# A nanobody at the helical face of cytochrome C

The starting design was a nanobody of 121 residues that lay against a largely helical surface of its target, cytochrome C, touching it with all three binding loops (CDR1, CDR2 and CDR3) and part of the framework. The structures and binding outcomes described here came from computational prediction, not from measurement.

Target sequence: MFKKILLAGFFFALAGTVTPSHAEVDEDFMQTVEDTHKSLASNLATQTTENAVTDAKLLEGYFAEIEAFFVKKPDAQDGVDWSKKSRELVSQIITTLAANDFEGAQKAHAELGRTCKDCHRKYNDD

Starting nanobody: QVQLQESGGGVVGPGGSLRLACAFSGRSSDYKVVAWFRQTPGEERDFVAAIDWPPNVTSYGDFVEGRFTITRDNAKNTVNLQMNFLKPEDTADYYCAARTSPFSSGNLFYWGQGTQVTVSS

Modelled complex:
């Protein structure tokens, strides 16, 4: 006779507990942000829509992490403000892509680049 | 070269769940982004989800509404899409797509062949 009640499986509540990614905002993170911003430039110019949408959605997540980083940083309100501006610009890129407005997306992308440059000049010299 | 193979598609009732897997060739460090897209006949591909590494940020299309979860399994060289609370509107071909490191000129998605998900009563 069998015995030992199998532990009837439950399918892994634990495997499903992978939280949203949480990255340290460091030089490697910021390099990834810059690379993704450059990739978006190329994909907007060639109108490679799936790539551009993916780049913009990644940037959305990256700037949420960057804002959270600056919110916790002492005396860094301008970093918070730059991060919020960047998130607004990414939202504008996503919205214009959804409307097939590549010129509008390129304009917001260029302004995002200027906003990133301003923040880097103060916090991460390069 | 880059090879992607989707699995886990099938037929399920409304409210059901499916788990898609994308197996990719080579080392996980050769890839920057893995994404899922979906397509219904006569429509453009819709972005479903993406995960990168680094920094392991996840992103989702708005229609997902918290129902799907993308994860990476380095031991199996897979990226998985857990799909819960499926609706008939989720019926589509689901494609895994990947971009390699580093991002360079011409860094386009490599695409899998797709796996069909059908949500019907």

Residues are numbered sequentially along each chain, without an antibody numbering scheme. In CDR2, Asp52, Pro55 and Val57 gathered around target Tyr62, while Ser59 met target Lys57. CDR1 contributed a hydrogen bond from Lys32 to target Thr32 and placed Val33 on target Leu58. In CDR3, Arg99 formed a salt bridge with target Asp55, and Phe109 covered target Glu50, Asn51 and Thr54. The framework added Phe37 and Trp111 against target Glu50, and Phe47, Tyr60 and Asp62 around target Lys57.

Each variant was made from the running best, initially this design, and compared with it. All swaps were in the binder.

## CDR2 and its neighbours around target Leu58 and Tyr62

The P54S variant was predicted to bind more weakly than the starting design. Binder Pro54, in CDR2, only grazed target Thr32, and serine did the same, so the contacts did not explain the loss. Proline restricts the backbone, and removing it may have loosened the loop in this sequence context.

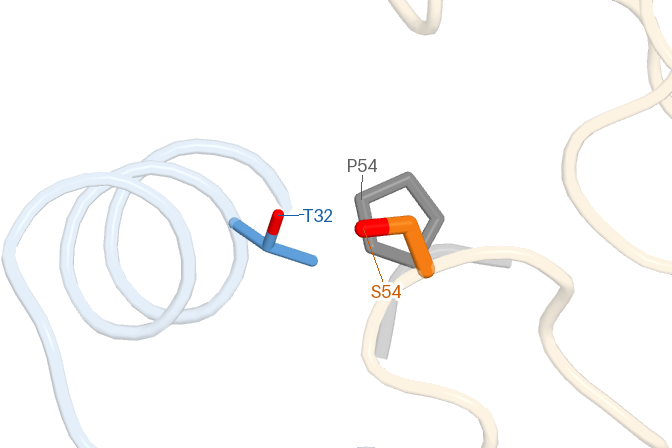
P54S beside target Thr32, with the old side chain in gray, the new one in orange and the target in blue. The close-ups each come from a single predicted structure, whose polar contacts are dashed; the text goes by what most predictions agree on, which may be fewer bonds.

Weaker binding was predicted for D52F, also in CDR2. Binder Asp52 had rested against target Leu58 and Tyr62 and made a hydrogen bond to the tyrosine. Phenylalanine kept that packing and reached target Thr32, but the hydrogen bond disappeared, and binder Pro55 lost touch with target Tyr62. The extra nonpolar surface apparently did not repay the disruption around the tyrosine.

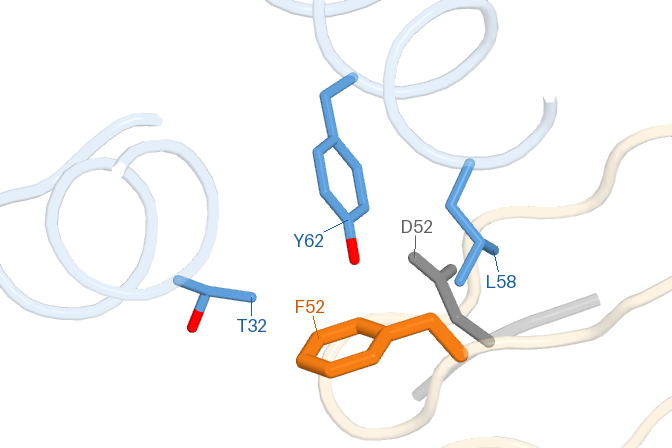
D52F with target Thr32, Leu58 and Tyr62.

With A50Y, the nanobody was predicted to bind far more weakly. Ala50 of CDR2 had only brushed target Thr54. The variant could not be placed reliably on the target, so the tyrosine's contacts were unknown. A plausible reading is that there was no room for a large ring: a lightly touching alanine does not necessarily mark an empty pocket.

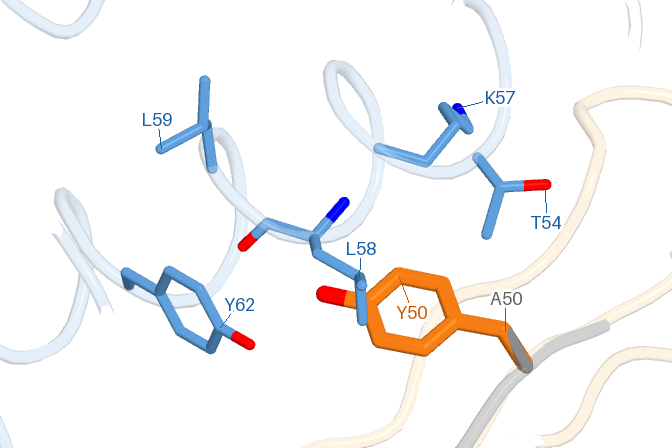
The A50Y variant laid onto the earlier pose, with target Thr54, Lys57, Leu58, Leu59 and Tyr62.

D52R+P55A changed two CDR2 positions and was predicted to bind more weakly. Like the aspartate before it, binder Arg52 touched target Leu58 and hydrogen-bonded to target Tyr62. It added packing with target Thr32 and a hydrogen bond to target Thr36, but no longer lay against the tyrosine. Binder Ala55 held no lasting contact where proline had covered target Ala23, Phe29 and Tyr62.

Elsewhere, binder Ala50 reached target Leu58, binder Arg99 bonded to target Asn51, and binder Phe103 left target Ser39. Uncovering the aromatic patch may have outweighed the new hydrogen bonds, although neither swap was tested alone.

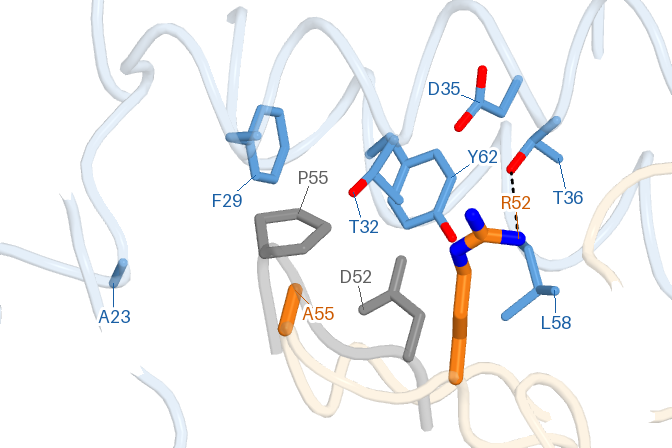
D52R+P55A with target Ala23, Phe29, Thr32, Asp35, Thr36, Leu58 and Tyr62.

The CDR1 swap V33L weakened predicted binding. Binder Val33 had sat on target Leu58, whereas leucine met target Thr54 instead. Valine branches close to the backbone and leucine one carbon farther out, so even this conservative swap moved the nonpolar surface, probably away from its better partner.

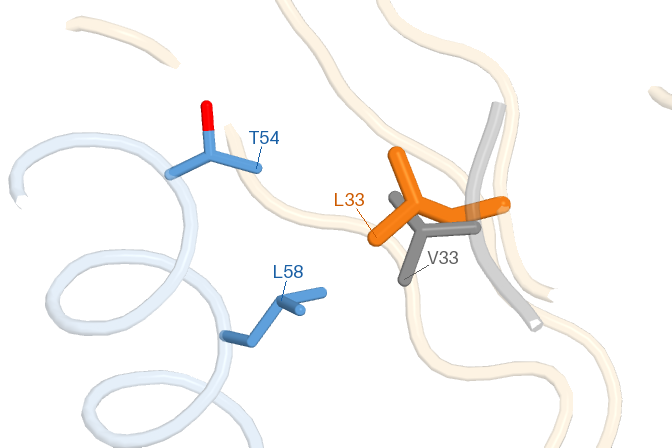
V33L with target Thr54 and Leu58.

S59W, in CDR2, was predicted to bind far more weakly. Binder Ser59 had nestled against target Lys57 and hydrogen-bonded to its backbone, an arrangement that requires a close approach. No dependable binding position emerged for the variant. Tryptophan removed the hydroxyl and added a bulky ring system, and either change could have been responsible.

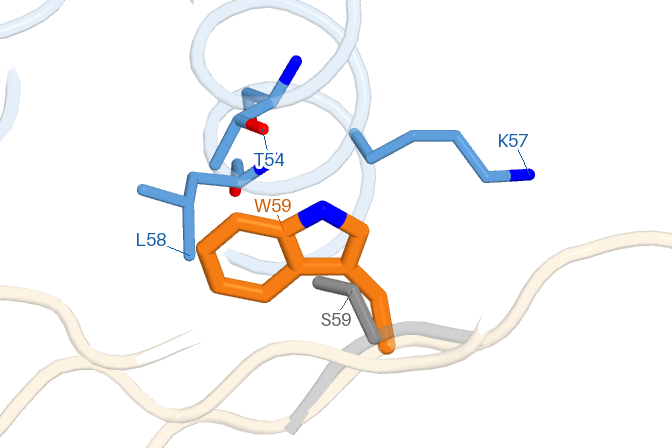
The S59W variant laid onto the earlier pose, with target Thr54, Lys57 and Leu58.

For V33M+P55E, the prediction was much weaker binding. Binder Met33 traded target Leu58 for Thr54, just as leucine had. Binder Glu55 kept only target Phe29 among proline's partners and brought its negative charge near target Asp26. Packing was also lost between binder Asp52, Arg99 and Phe103 and target Leu58, Asn51 and Ser39, respectively. Charge repulsion and a poorer CDR1 fit may both have contributed. The starting design remained the running best.

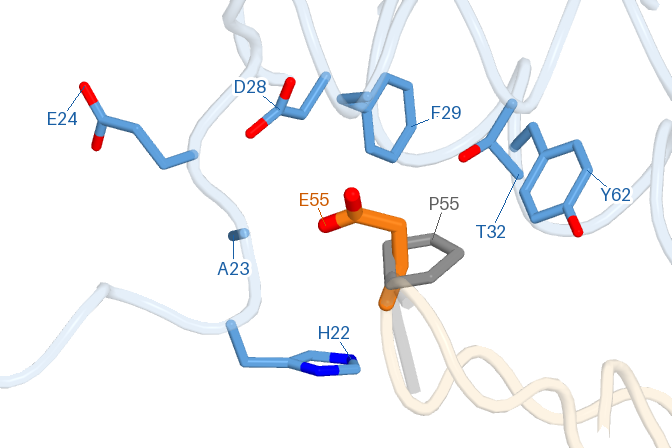
P55E with target His22, Ala23, Glu24, Asp28, Phe29, Thr32 and Tyr62.

## CDR3 and the surface around target Asn51

The CDR3 variant L108P+F109W was predicted to bind far more weakly. Binder Leu108 had skimmed target Thr48 and Asn51, and proline made no persistent contact. Binder Trp109 hydrogen-bonded to target Asn51 and stayed on Thr54, but gave up phenylalanine's packing against target Glu50 and Asn51.

The nanobody also shifted, and its Phe47, Asp52 and Arg99 lost their packing with target Val53, Leu58 and Asn51, respectively. A constrained backbone, a larger ring or both may have displaced it.

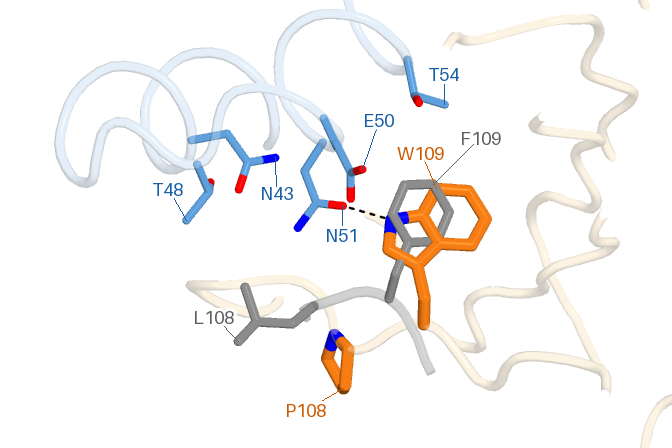
L108P+F109W with target Asn43, Thr48, Glu50, Asn51 and Thr54.

F109L was predicted to bind more tightly, and it became the running best. Binder Leu109 retained the packing against target Glu50 and Asn51 while releasing Thr54. Target Ser39 lost its hydrogen bond from binder Arg99 and its contact with binder Phe103. These losses did not explain a gain, but a smaller, more adaptable nonpolar side chain may have settled more comfortably against the helix.

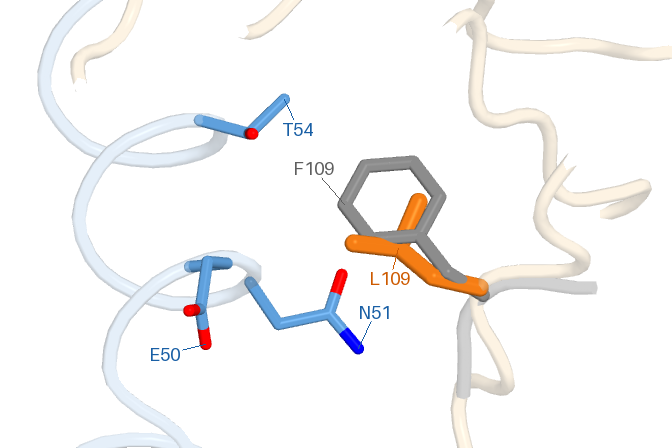
F109L with target Glu50, Asn51 and Thr54.

Adding D52Y+N107G to that design gave weaker predicted binding, and the pair was dropped. Binder Tyr52 lay against target Thr32 and Leu58 but lost aspartate's hold on target Tyr62. In CDR3, Asn107 had been hydrogen-bonding to target Ser39 and, through its backbone, to target Asn51, which glycine scarcely reached.

The binder moved, with its Pro55 leaving target Phe29 and Tyr62 and its Val57 leaving target Gly61. New packing by binder Ser59 on target Leu58 and binder Phe103 on target Thr36 and Ser39 apparently did not compensate. Both swaps removed hydrogen bonds, so neither could be singled out.

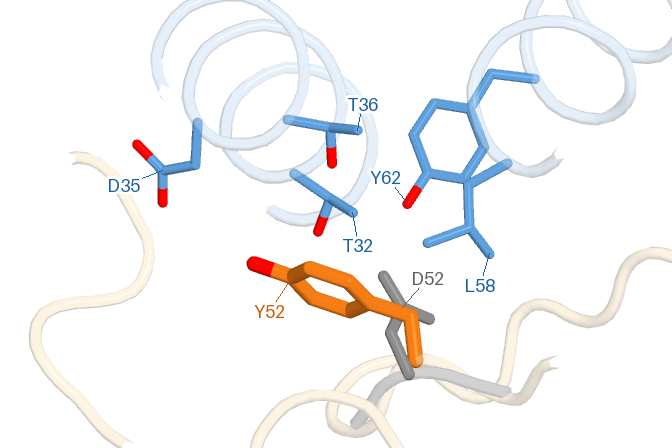
D52Y with target Thr32, Asp35, Thr36, Leu58 and Tyr62, the old binder laid onto the new pose.

## The loop tips near target Phe29 and Thr36

With P54S+P55V, the nanobody was predicted to bind more tightly, and both swaps were carried forward alongside F109L. Binder Ser54 lost proline's faint contact with target Thr32. Binder Val55 covered target Phe29, Thr32 and Tyr62, as Pro55 had in the F109L design. Meanwhile, binder Ser59 gained a hydrogen bond to target Glu60, and binder Asp52 came away from target Leu58.

Replacing the adjacent prolines may have let CDR2 relax while keeping the aromatic patch covered. P54S alone had been unfavorable in the starting design, which suggests that context mattered, but P55V was never tried separately.

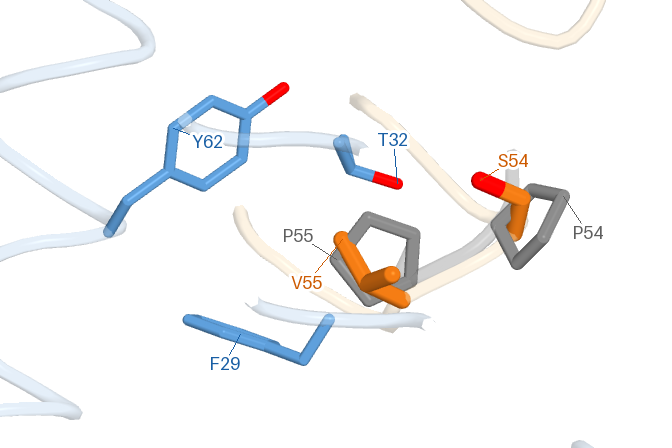
P54S+P55V with target Phe29, Thr32 and Tyr62.

P102G left predicted binding about the same and was not kept. Pro102 in CDR3 had leaned on target Thr36, whereas glycine had no stable partner, and binder Ala50 picked up a contact with target Leu58. Either the proline contact was worth little or the changes offset each other.

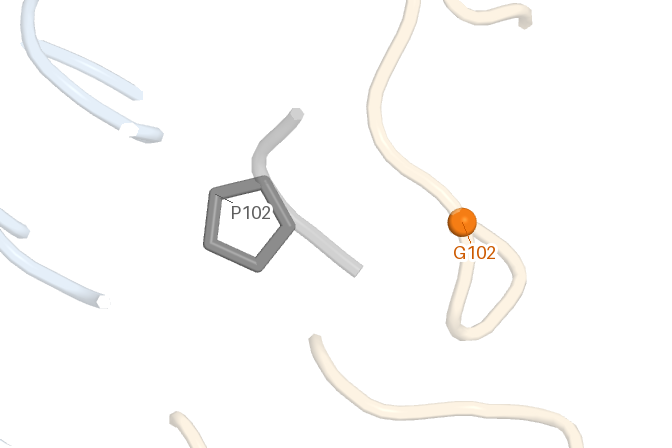
P102G, with the old binder laid onto the new pose and no target residue near enough to draw.

The V57P variant was predicted to bind far more weakly. Val57 in CDR2 had spanned target Phe29, Gly61 and Tyr62, and proline reached only the tyrosine. The hydrogen bond from binder Ser59 to target Glu60 vanished, although binder Ser54 gained one to target Thr32. A glycine leaves a shallow hollow on a helix, which valine may have filled well. Proline also lacks a backbone NH and could have distorted this stretch of the binder.

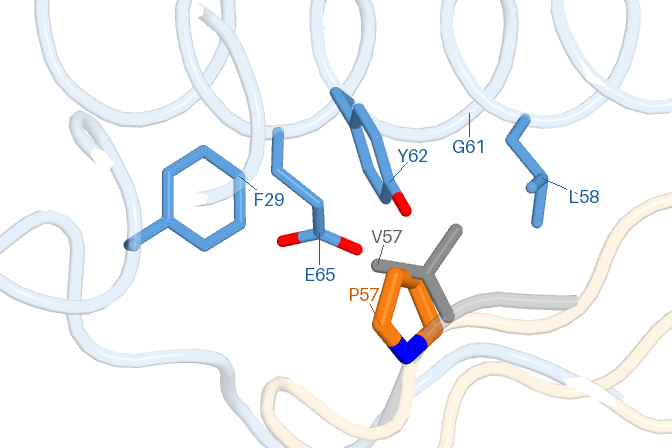
V57P with target Phe29, Leu58, Gly61, Tyr62 and Glu65.

Predicted binding was essentially unchanged by N56L, so the running best stood. Asn56 in CDR2 had made only glancing contact with target His22, and leucine found no regular partner. A hydrogen bond from binder Asn107 to target Ser39 reappeared without evident benefit. Despite lying between two well-packed valines, binder position 56 seemed to contribute little.

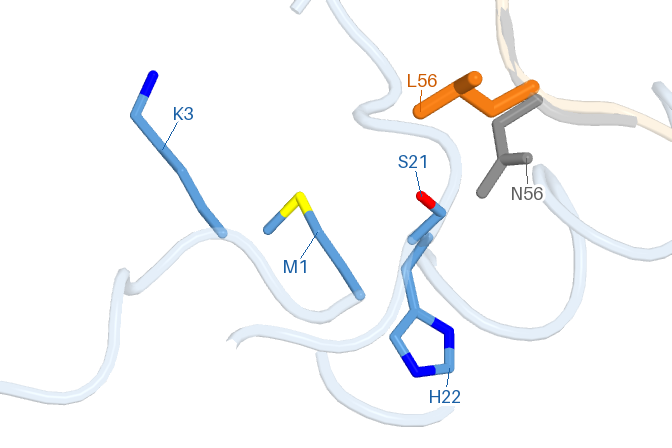
N56L with target Met1, Lys3, Ser21 and His22.

## CDR1 and the rim of the interface

V34A, in CDR1, was predicted to bind more tightly and joined the running best. Neither valine nor alanine kept contact with the target, but binder Ala50 now rested on target Leu58 and binder Pro102 on target Asp35. The effect was presumably indirect. This position typically points into the nanobody's core, where a smaller side chain could have allowed nearby loops to adjust.

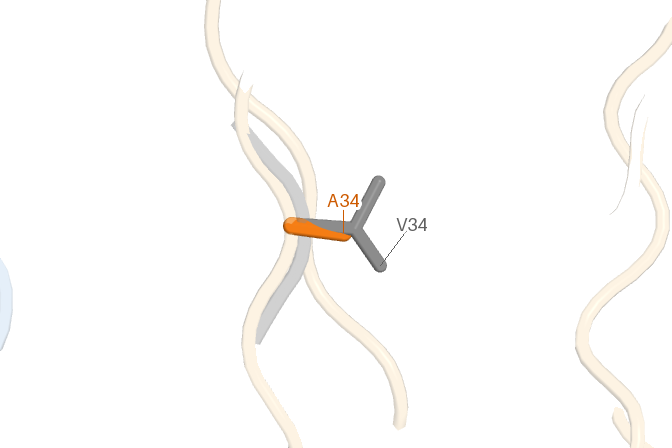
V34A, with no target residue near enough to draw.

The F103N variant was predicted to bind about as tightly as the running best and was not adopted. By this stage, Phe103 in CDR3 only brushed target Asp35, as did asparagine. Exchanging a large aromatic group for a small polar one to so little effect suggested that the ring was not supporting the interface.

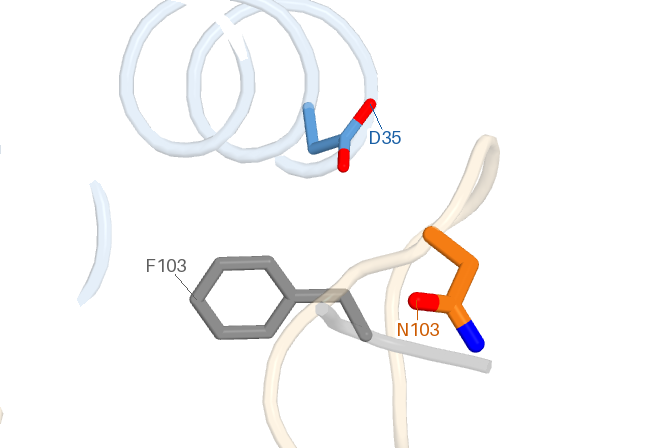
F103N with target Asp35, the old binder laid onto the new pose.

T58V made no appreciable difference to predicted binding, and threonine was retained. Both residues at this CDR2 position lay just within reach of target Gly61. They have nearly the same shape, so the threonine hydroxyl appeared to matter little here.

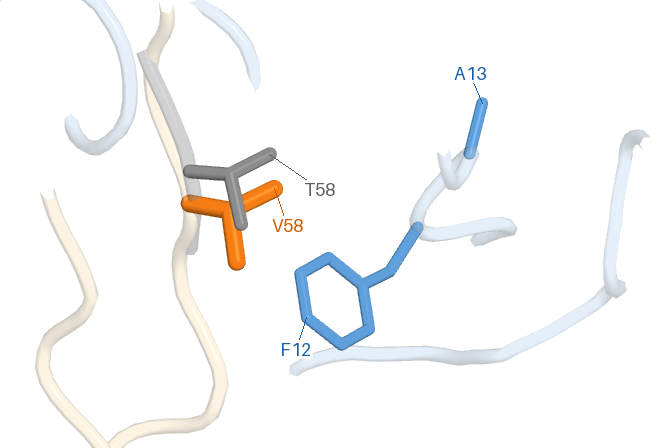
T58V with target Phe12 and Ala13.

## The interface as a whole

The best design overall carried V34A+P54S+P55V+F109L. It was predicted to bind far more tightly than the starting design, and its interface was modelled with confidence.

Final nanobody: QVQLQESGGGVVGPGGSLRLACAFSGRSSDYKVAAWFRQTPGEERDFVAAIDWSVNVTSYGDFVEGRFTITRDNAKNTVNLQMNFLKPEDTADYYCAARTSPFSSGNLLYWGQGTQVTVSS

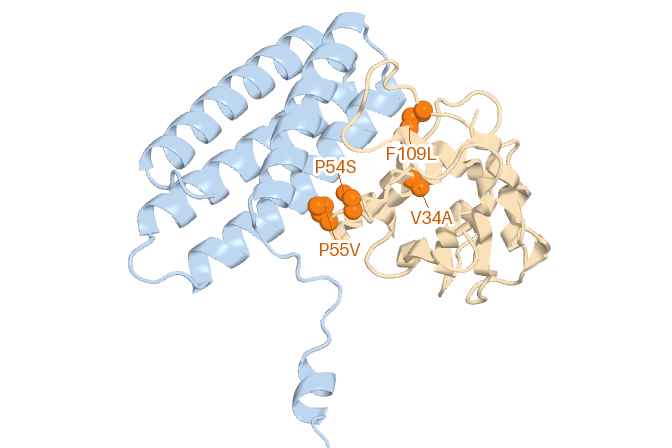
The final complex, with the target in pale blue, the binder in pale orange and the side chains that differ from the start as orange spheres.

Against the target patch of Phe29, Leu58, Gly61 and Tyr62, the predictions favored compact nonpolar side chains: valine at binder positions 33, 55 and 57, and alanine at 50. Small polar residues completed that region, with binder Asp52 hydrogen-bonding to target Tyr62 and binder Ser59 to target Glu60 and the Lys57 backbone. Away from direct contact, alanine was favored at binder position 34, and serine at 54 only together with Val55.

In CDR3, the favored design used Arg99 to pair with target Asp55, Asn107 to hydrogen-bond with target Ser39 and Asn51, and a medium-sized Leu109 against target Glu50 and Asn51. Framework Phe37, Phe47, Tyr60 and Trp111 remained in contact, though they and Arg99 were never varied. Binder positions 56, 58, 102 and 103 each tolerated the one swap tried.

The predictions argued against large rings at binder positions 50, 52 and 59, longer side chains at 33, and proline at 57. With less certainty, because the swaps came in pairs, they also disfavored arginine at 52, alanine or a negative charge at 55, glycine at 107, and proline at 108 with tryptophan at 109. Overall, they favored modest side chains that fit closely against the helices and left the central hydrogen bonds intact.